# A nanobody against a Rhodobacterales DUF1904 protein

The target is a DUF1904 domain-containing protein from Rhodobacterales, possibly just one domain of it. Its site is a mostly helical surface of hydrophobic and polar side chains.

Target: MYGKILNLKFSNMEEAQLAASFFSENIGLKIAEFKIIGFNVFIGQKGDLNVSIKFENVPAIKNFETKYPEIIKGLRKSLVFKETVFLGVCAYTFEKEAAVTEN

Starting nanobody: QVQLQESGGGLVQPGGSLRLSCAASGLTSRTNVMSWYRQAPGKERELVATTYYGIPGTQYADSVKGRFTISRDNAKNTVSLQMNSLKPEDTAVYYCNLKLIYGGKVYRYWGQGTQVTVSS

Predicted starting complex, target first:
Amino acid sequence: MYGKILNLKFSNMEEAQLAASFFSENIGLKIAEFKIIGFNVFIGQKGDLNVSIKFENVPAIKNFETKYPEIIKGLRKSLVFKETVFLGVCAYTFEKEAAVTEN
Amino acid sequence: QVQLQESGGGLVQPGGSLRLSCAASGLTSRTNVMSWYRQAPGKERELVATTYYGIPGTQYADSVKGRFTISRDNAKNTVSLQMNSLKPEDTAVYYCNLKLIYGGKVYRYWGQGTQVTVSS
């Protein structure tokens, strides 16, 4: 299991919120296409955003890396931010069963 | 052009409830964020609650946590604010706010506001 973690710094909370909506649309709706096995978006209080993406194997993450530049380019058309990327191997994982929201 | 229409304000006794609604028309982007703000007389406008398109997360001001619930109907582009256990200090004009990205630009829209008055 491999992980890509994006840390993005925006000027304010408003921009971080817009970026969170962007990643939901452009990655979150394409989990099957990207062979993603875990996806979380965290919004910080000072205009920070963390995006955590998990992949089963090296071929899956390498394929995502070929497509990621076009995704992030779309966001950079609208927002200015500093990006820091972490790539790594998952040493330990635990996920509680995903909750289903009733309406 | 994007337009926001608020409704649901009024006069209510302390401990009562109101449900605010905001309908957005003319939306051109699914990359958007909808919020409720409020402004009491002589005070600065403050953020009350935020919801996101396509993300289940929500955010609340500390003063309303546990009492107010924001919800969103993406099919109708409508956001609602359920306000329970209302207090006199919740008296304010409540504004719907929309922020979106379209054509590589950020746009911000405000509704006209709806008055909420909590009084004995």
């Amino acid at each position: 299991m491999y992980g890509k973690i994006l840390n993005l710094k925006f000027s304010n909370m408003e921009e971080a919120q817009l970026a969170a909506s962007f990643f939901s649309e452009n990655i979150g709706l394409k989990i099957a296409e990207f062979k993603i096995i875990g996806f979380n978006v965290f919004i910080g209080q000072k205009g920070d955003l963390n995006v955590s993406i998990k992949f089963e194997n090296v071929p899956a993450i390498k394929n995502f890396e070929t497509k990621y530049p076009e995704i992030i380019k779309g966001l950079r058309k609208s927002l200015v931010f500093k990006e820091t990327v972490f790539l790594g191997v998952c040493a330990y994982t635990f996920e509680k069963e995903a909750a289903v929201t009733e309406n | 052009q994007v337009q926001l229409q608020e409704s649901g304000g009024g006069l209510v006794q302390p401990g009562g409830s109101l449900r605010l609604s905001c309908a957005a028309s003319g939306l051109t982007s699914r990359t958007n964020v909808m919020s409720w703000y409020r402004q009491a007389p002589g005070k600065e406008r403050e953020l009350v609650a935020t919801t996101y398109y396509g993300i289940p997360g929500t955010q609340y001001a500390d003063s309303v946590k546990g009492r107010f619930t924001i919800s969103r109907d993406n099919a109708k582009n409508t956001v609602s604010l359920q306000m329970n256990s209302l207090k006199p200090e919740d008296t304010a004009v409540y504004y719907c706010n929309l922020k979106l990205i379209y054509g590589g630009k950020v746009y911000r829209y405000w509704g006209q506001g709806t008055q909420v008055t909590v009084s004995s």

The nanobody initially lies along target residues Glu14 to Glu25, also reaching Ile43 and Ser78. Numbering is sequential in each chain, not by an antibody scheme. All structures and binding changes here come from a prediction model, with no laboratory measurement. Each variant is compared with the template, the best design up to that point.

## CDR2 and CDR3 around target Gln17 and Leu18

The first variant changes binder Thr50 to Asn, Tyr52 to Gln and Val106 to Glu. Thr50 grazes target Gln17, Tyr52 lies against Gln17 and Ile43, and Val106 against Leu18. The predicted effect is negative. The model cannot place the variant reliably; losing a ring and putting a charge beside leucine may both cost hydrophobic contact.

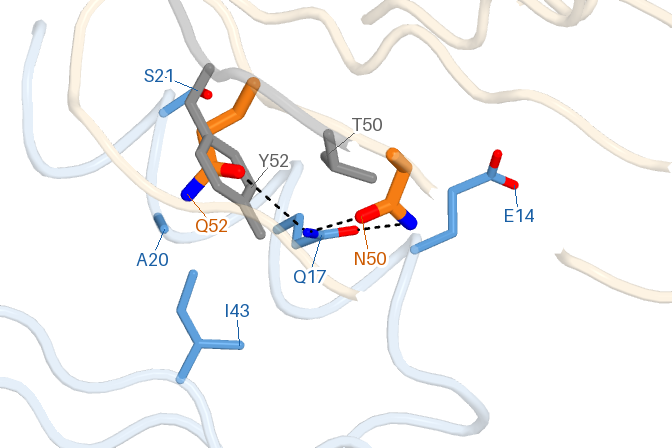
Binder Tyr52 to Gln and Thr50 to Asn near target Gln17 and Ile43, with old side chains gray, new ones orange and target residues blue. Dashes in these pictures mark polar contacts in a single prediction; the discussion ignores those that don't recur across predictions.

Binder Ile101 to Leu comes with Arg108 to Lys. Ile101 rests on target Leu18 and Ser78, and Arg108 forms a salt bridge with Glu14. By the model, this variant is less likely to bind. Its pose is uncertain. Hydrophobicity and charge are preserved, so side-chain shape may matter.

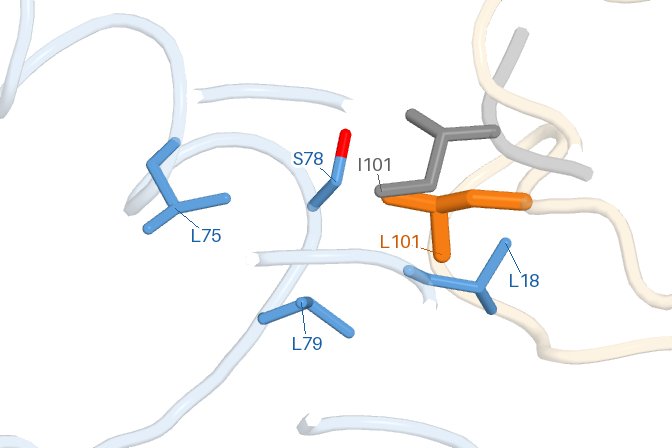
Binder Ile101 to Leu, with target Leu18, Leu75, Ser78 and Leu79.

Arg108 to Lys is next paired with binder Gln59 to Leu, at a residue that hydrogen-bonds to target Gln17. The predicted effect is negative, again without a dependable pose. Leucine cannot make that bond, and lysine may engage target Glu14 less well than arginine's broad guanidinium group.

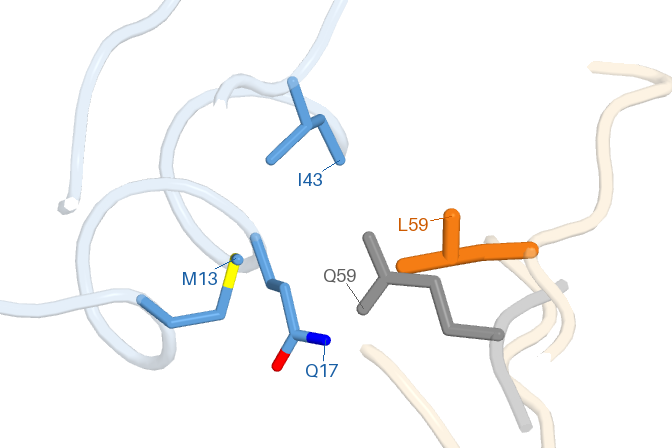
Binder Gln59 to Leu, with target Met13, Gln17 and Ile43.

Gln59 to Leu then accompanies binder Gly104 to Asp, where glycine skims target Lys77 and Ser78. The predicted effect is neutral, and the template stays. Leu59 only brushes target Gln17, while Asp104 meets Lys77 and makes a backbone hydrogen bond to Ser78. Either these changes offset each other, or Lys108 was the previous variant's main liability.

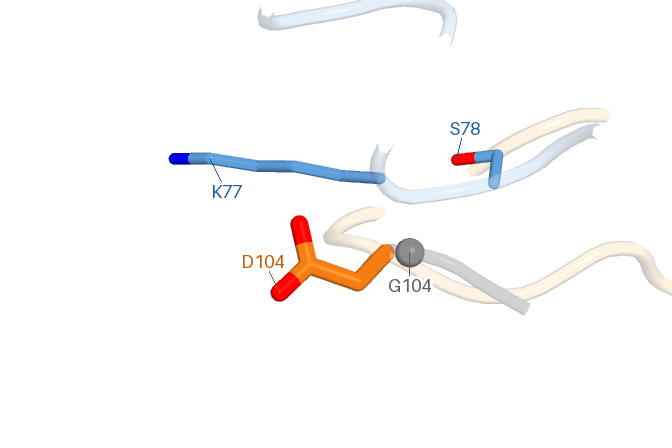
Binder Gly104 to Asp, with target Lys77 and Ser78.

Binder Thr50 to Gly and Val106 to Ile alter a faint contact with target Gln17 and a closer one with Leu18. The model finds this variant much less likely to bind. No reliable pose emerges; glycine may loosen its strand, or isoleucine may fit poorly.

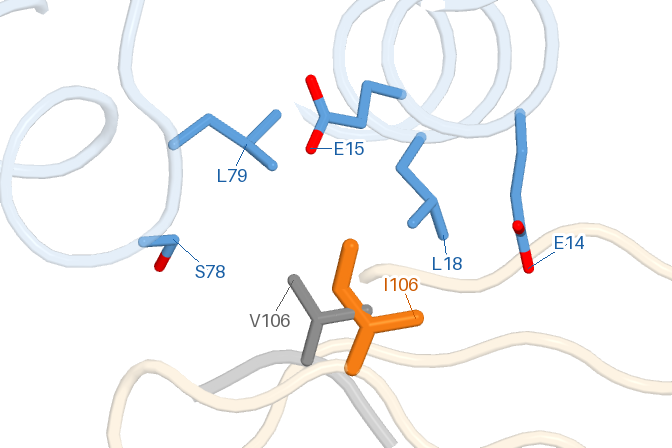
Binder Val106 to Ile, with target Leu18, Ser78 and Leu79.

Binder Tyr52 to Asn replaces the ring against target Gln17 and Ile43, and Ile55 to Val shortens a side chain touching Ser24. Predicted binding is about unchanged, so neither is kept. Asn52 hydrogen-bonds to target Gln17 and Ser21, and Val55 makes only glancing contact. Binder Tyr37 gains a bond to target Glu14, but Gln59 loses its bond to Gln17, suggesting an even trade.

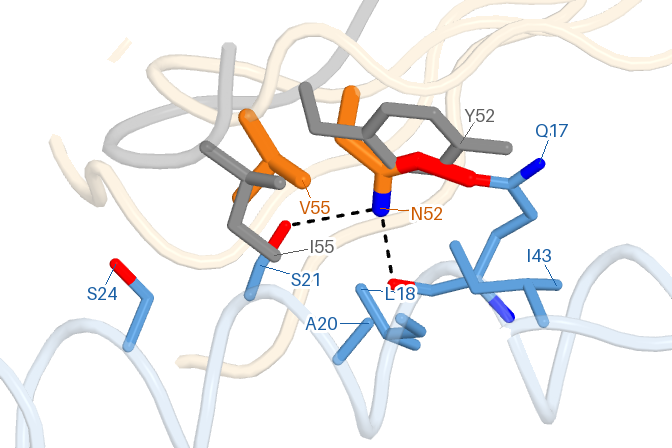
Binder Tyr52 to Asn and Ile55 to Val, with target Gln17, Ser21, Ser24 and Ile43.

## The CDR2 loop and the ends of CDR3

Binder Pro56 to Ser, Gly57 to Ala and Lys99 to Leu come together. The first two positions have no persistent target contact, while Lys99 lies against target Glu14 and Leu18. The predicted effect is positive, and this becomes the template. Leu99 keeps both neighbors, and binder Tyr37 gains a hydrogen bond to Glu14. Arg108 lies less closely against that glutamate but retains its salt bridge. Leucine plausibly suits target Leu18 better than lysine, though the CDR2 mutations could help through loop shape.

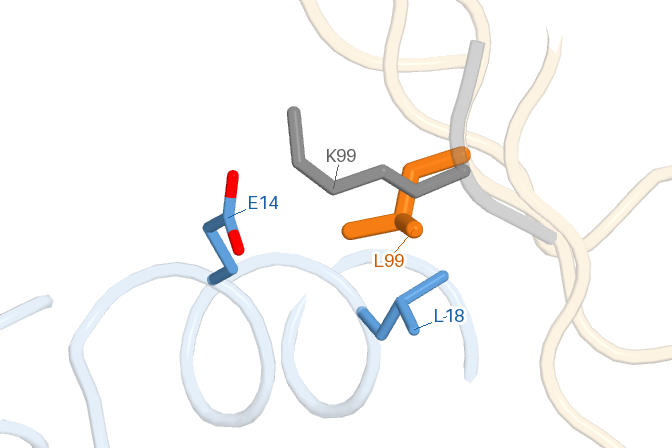
Binder Lys99 to Leu, with target Glu14 and Leu18.

The next mutations are binder Tyr53 to Glu, Gly54 to Ala and Gly104 to Asp. Tyr53 brushes target Ser21, Ser24 and Glu25, Gly54's backbone bonds to Ser24, and Gly104 skims Lys77 and Ser78. The result is less likely to bind, by the model, and its placement is unresolved. Asp104 was tolerated earlier, so suspicion falls on CDR2: Glu53 may repel target Glu25, and alanine may strain the loop.

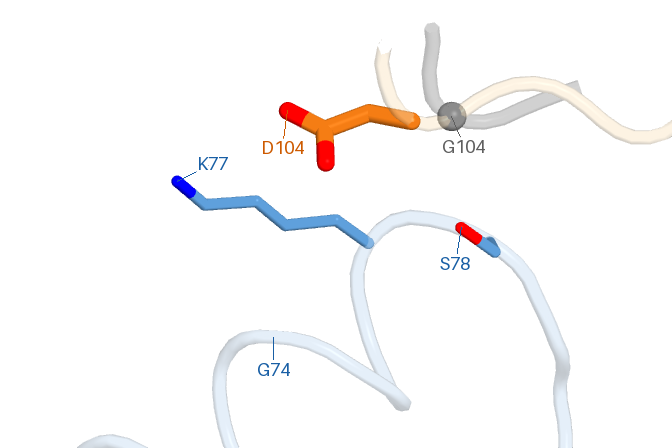
Binder Gly104 to Asp, with target Gly74, Lys77 and Ser78.

## CDR1 and the acidic residues of the helix

Binder Arg30 to Lys and Arg108 to Ala change the salt-bridge partners of target Glu25 and Glu14, respectively. Arg30's backbone also bonds to target Ser21. The predicted effect is strongly negative, with no trustworthy pose. Alanine cannot pair with glutamate, which seems the more drastic change, but Lys30 may contribute.

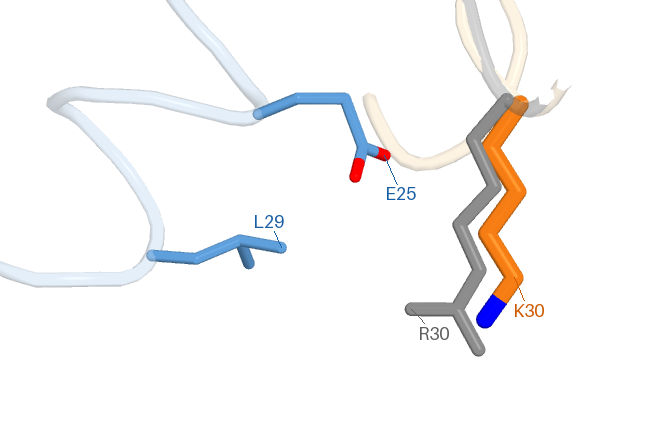
Binder Arg30 to Lys, with target Glu25 and Leu29.

Binder Thr31 to Val is combined with Leu100 to Met. Thr31 sits against target Ser21 and Phe22, and Leu100 hardly reaches Leu18. By the model, the variant is more likely to bind, and both mutations are carried forward. Val31 adds contact with target Glu25, while Met100 stays peripheral. Exchanging a hydroxyl for a methyl beside the phenylalanine ring is a plausible reason, although it is not tested alone.

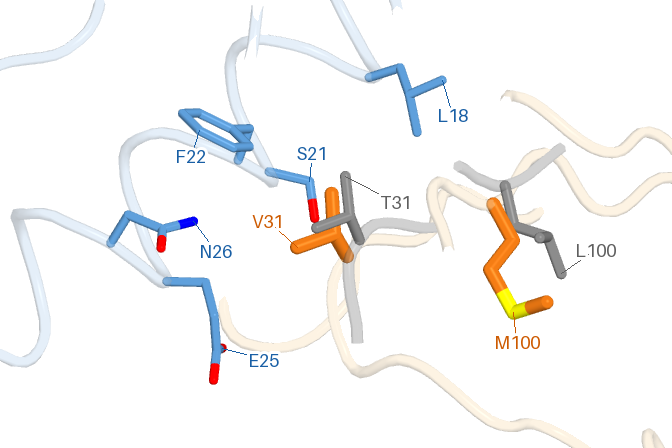
Binder Thr31 to Val and Leu100 to Met, with target Leu18, Ser21, Phe22 and Glu25.

Binder Val33 to Ile enlarges a residue against target Gln17 and Leu18, and Arg108 to Trp replaces the partner of Glu14. A large negative effect is predicted. The model settles on no clear arrangement. Tryptophan forfeits the salt bridge, and isoleucine may crowd the helix.

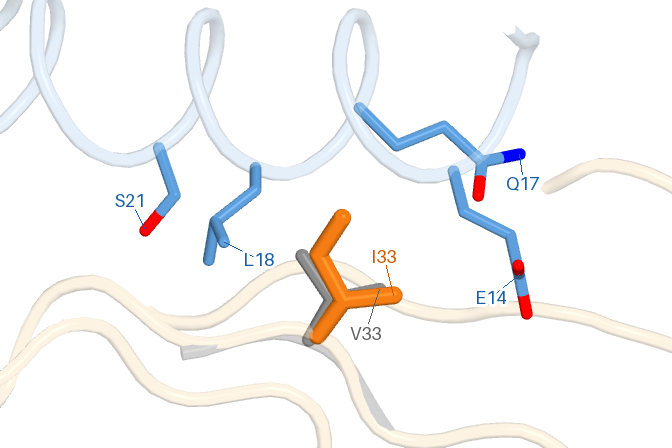
Binder Val33 to Ile, laid onto the earlier design's pose, with target Gln17, Leu18 and Ser21.

## CDR2 and the contacts near target Ser78

Binder Ile55 to Ser is paired with Val106 to Thr. Ile55 touches target Ser24, and Val106 now lies against Leu18, Ser78 and Leu79. The predicted effect is positive, making this the new template. Ser55 has no lasting contact, while Thr106 hydrogen-bonds to the backbone of target Ser78. Binder Ser35 gains a bond to target Glu14 and Tyr37 draws closer to it, though Tyr52 loses a bond to Gln17. Threonine may help by adding a hydroxyl while keeping valine's size.

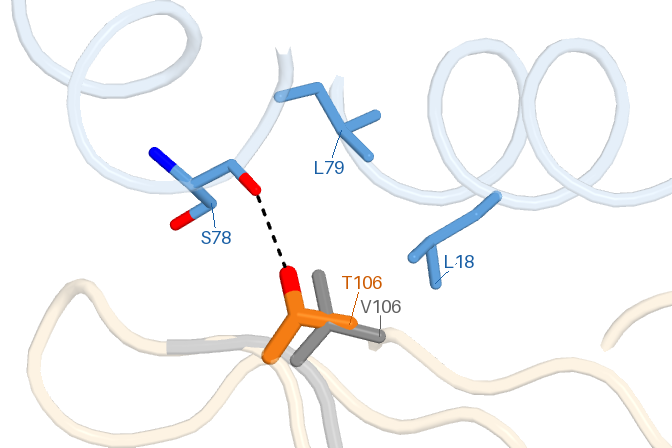
Binder Val106 to Thr, with target Leu18, Ser78 and Leu79.

Binder Ala57 to Trp and Ile101 to His follow. Ala57 grazes target Gln17 and Ile43, and Ile101 rests on Leu18 and Ser78. The variant is far less likely to bind, according to the model. Yet Trp57 meets Gln17 and Ile43, while His101 touches Leu18 and Phe22 and bonds to Ser78 and the Gly74 backbone. Meanwhile, binder Leu47 and Thr50 lose target Met13, and Tyr37 lies less closely against Glu14. The larger rings may shift the nanobody away from that end of the helix.

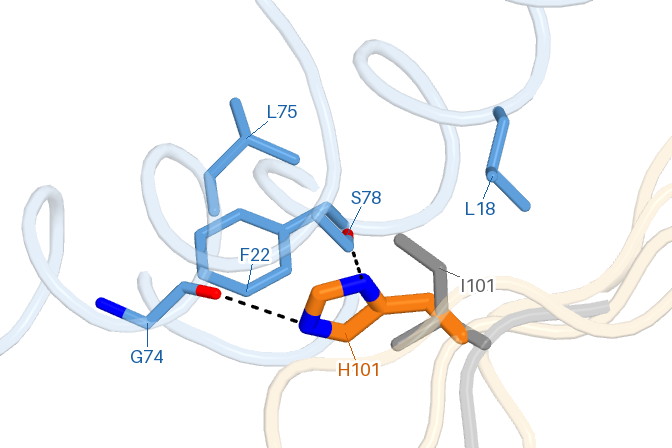
Binder Ile101 to His, with target Leu18, Phe22, Gly74 and Ser78.

## Contacts near target Met13 and Glu14

Binder Ser35 to Arg comes with Tyr52 to Asn. Ser35 bonds to target Glu14, while Tyr52 now spans Gln17, Ala20, Ser21 and Ile43 and bonds to Ser24. The predicted effect is sharply negative. Arg35 forms a salt bridge with Glu14, but Asn52 only skims the helix, and the same Leu47, Thr50 and Tyr37 contacts disappear. Asn52 was tolerated on the starting design, so arginine's bulk may be responsible, or the ring may matter more in this template.

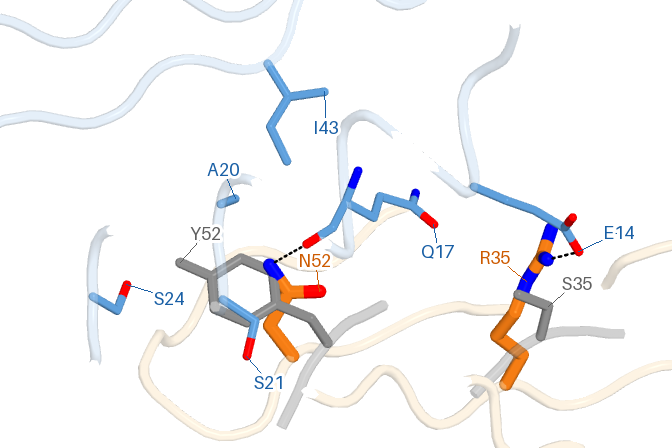
Binder Ser35 to Arg and Tyr52 to Asn, with target Glu14, Gln17, Ala20 and Ser21.

Binder Leu99 to Tyr alters the residue against target Glu14 and Leu18, and Arg108 to Glu reverses the charge facing Glu14. The model makes binding much less likely and gives no firm pose. Repulsion between the glutamates is a probable cause, and tyrosine may be too large.

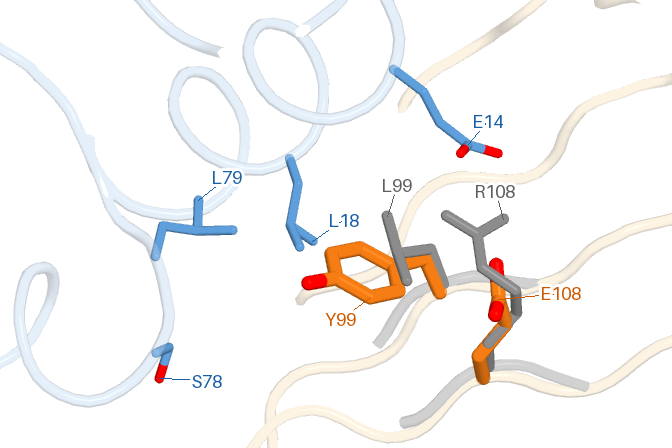
Binder Leu99 to Tyr and Arg108 to Glu, laid onto the earlier design's pose, with target Glu14 and Leu18.

Another variant combines binder Gln59 to Tyr, Ile101 to Thr and Arg108 to Trp. Gln59 now touches target Met13 and Ile43 and bonds to Gln17 and the Gly44 backbone. Ile101 meets target Leu18 and Ser78, and Arg108 pairs with Glu14. The predicted effect is strongly negative, and the pose is indeterminate. Losing an amide, hydrophobic bulk and a charge together leaves no single culprit.

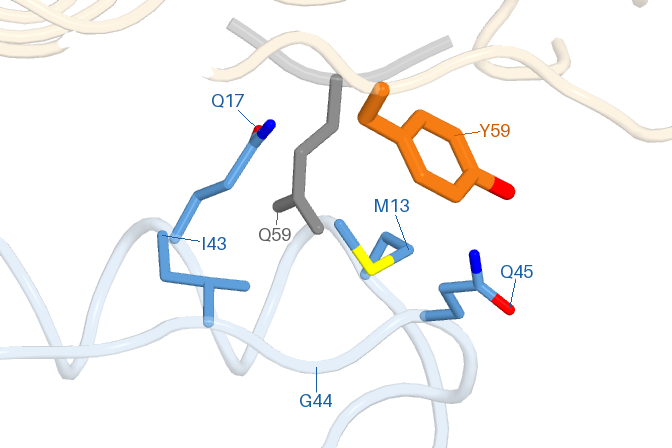
Binder Gln59 to Tyr, with target Met13, Gln17, Ile43 and Gly44.

## Side chains around target Gln17, Phe22 and Ser78

Binder Ala57 to Gly trims a residue grazing target Gln17 and Ile43, and Thr106 to Ala changes one bonded to the Ser78 backbone. By the model, this variant is far less likely to bind. Ala106 loses that bond. Gly57 gains a backbone bond to target Gln17, but binder Gln59 loses its own bond there and its Ile43 contact, and Thr50 leaves Met13. Both the missing hydroxyl and a looser CDR2 could contribute.

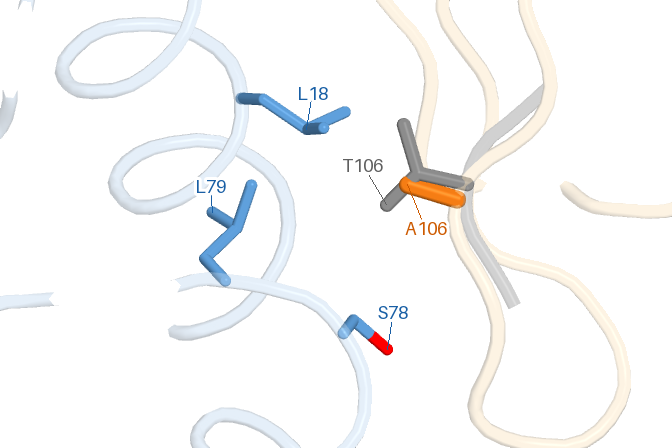
Binder Thr106 to Ala, with target Leu18, Ser78 and Leu79.

Binder Val31 to Thr is paired with Ile101 to Leu. Val31 lies against target Ser21, Phe22 and Glu25, and Ile101 against Leu18 and Ser78. The predicted effect is negative. Thr31 trades Glu25 for Leu18, and Leu101 keeps its neighbors, but binder Thr106 loses its bond to the Ser78 backbone and Tyr52 eases away from Gln17. Small changes in polarity or branching appear to affect the wider fit.

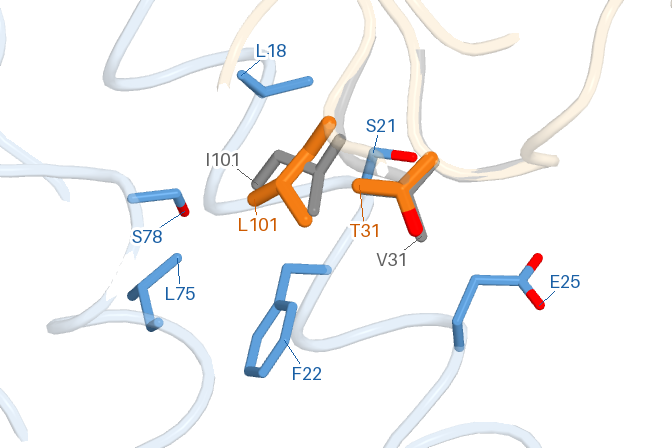
Binder Val31 to Thr and Ile101 to Leu, with target Leu18, Phe22, Glu25 and Ser78.

## What the target favors

The best design carries Thr31 to Val, Ile55 to Ser, Pro56 to Ser, Gly57 to Ala, Lys99 to Leu, Leu100 to Met and Val106 to Thr. The model rates it far more likely to bind than the start, with moderate confidence in the interface.

Final nanobody: QVQLQESGGGLVQPGGSLRLSCAASGLTSRVNVMSWYRQAPGKERELVATTYYGSSATQYADSVKGRFTISRDNAKNTVSLQMNSLKPEDTAVYYCNLLMIYGGKTYRYWGQGTQVTVSS

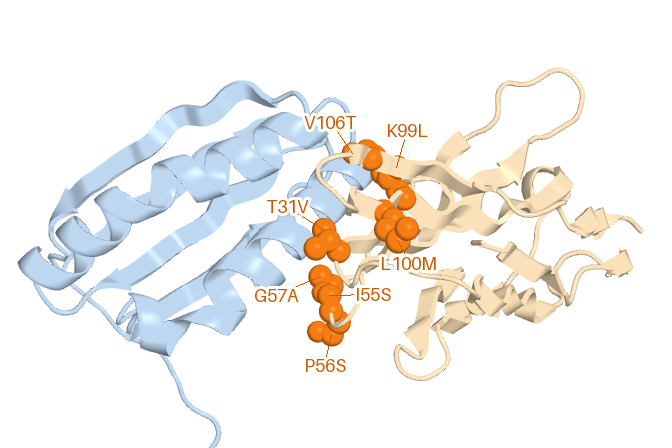
The final complex, with the target pale blue, the binder pale orange and side chains that differ from the start as orange spheres.

Every variant combines mutations, so individual preferences are inferences. The predictions favor aliphatic side chains over target Leu18 and Phe22, supplied by binder Val31, Val33, Leu99 and Ile101. Around them, they favor binder Arg30 facing target Glu25, Arg108 with Ser35 and Tyr37 at Glu14, and a small hydroxyl-bearing residue, Thr106, at the Ser78 backbone. Binder Tyr52 and Gln59 cover target Gln17 and Ile43, while Leu47 and Thr50 rest on Met13.

The predictions disfavor replacing binder Arg108 or Ile101, as every variant that does so fares worse. They also argue against acids facing the target's glutamates, and against bulky residues at binder positions 35, 57 or 99. New local contacts are best avoided when they cost the fit at target Met13 and Glu14.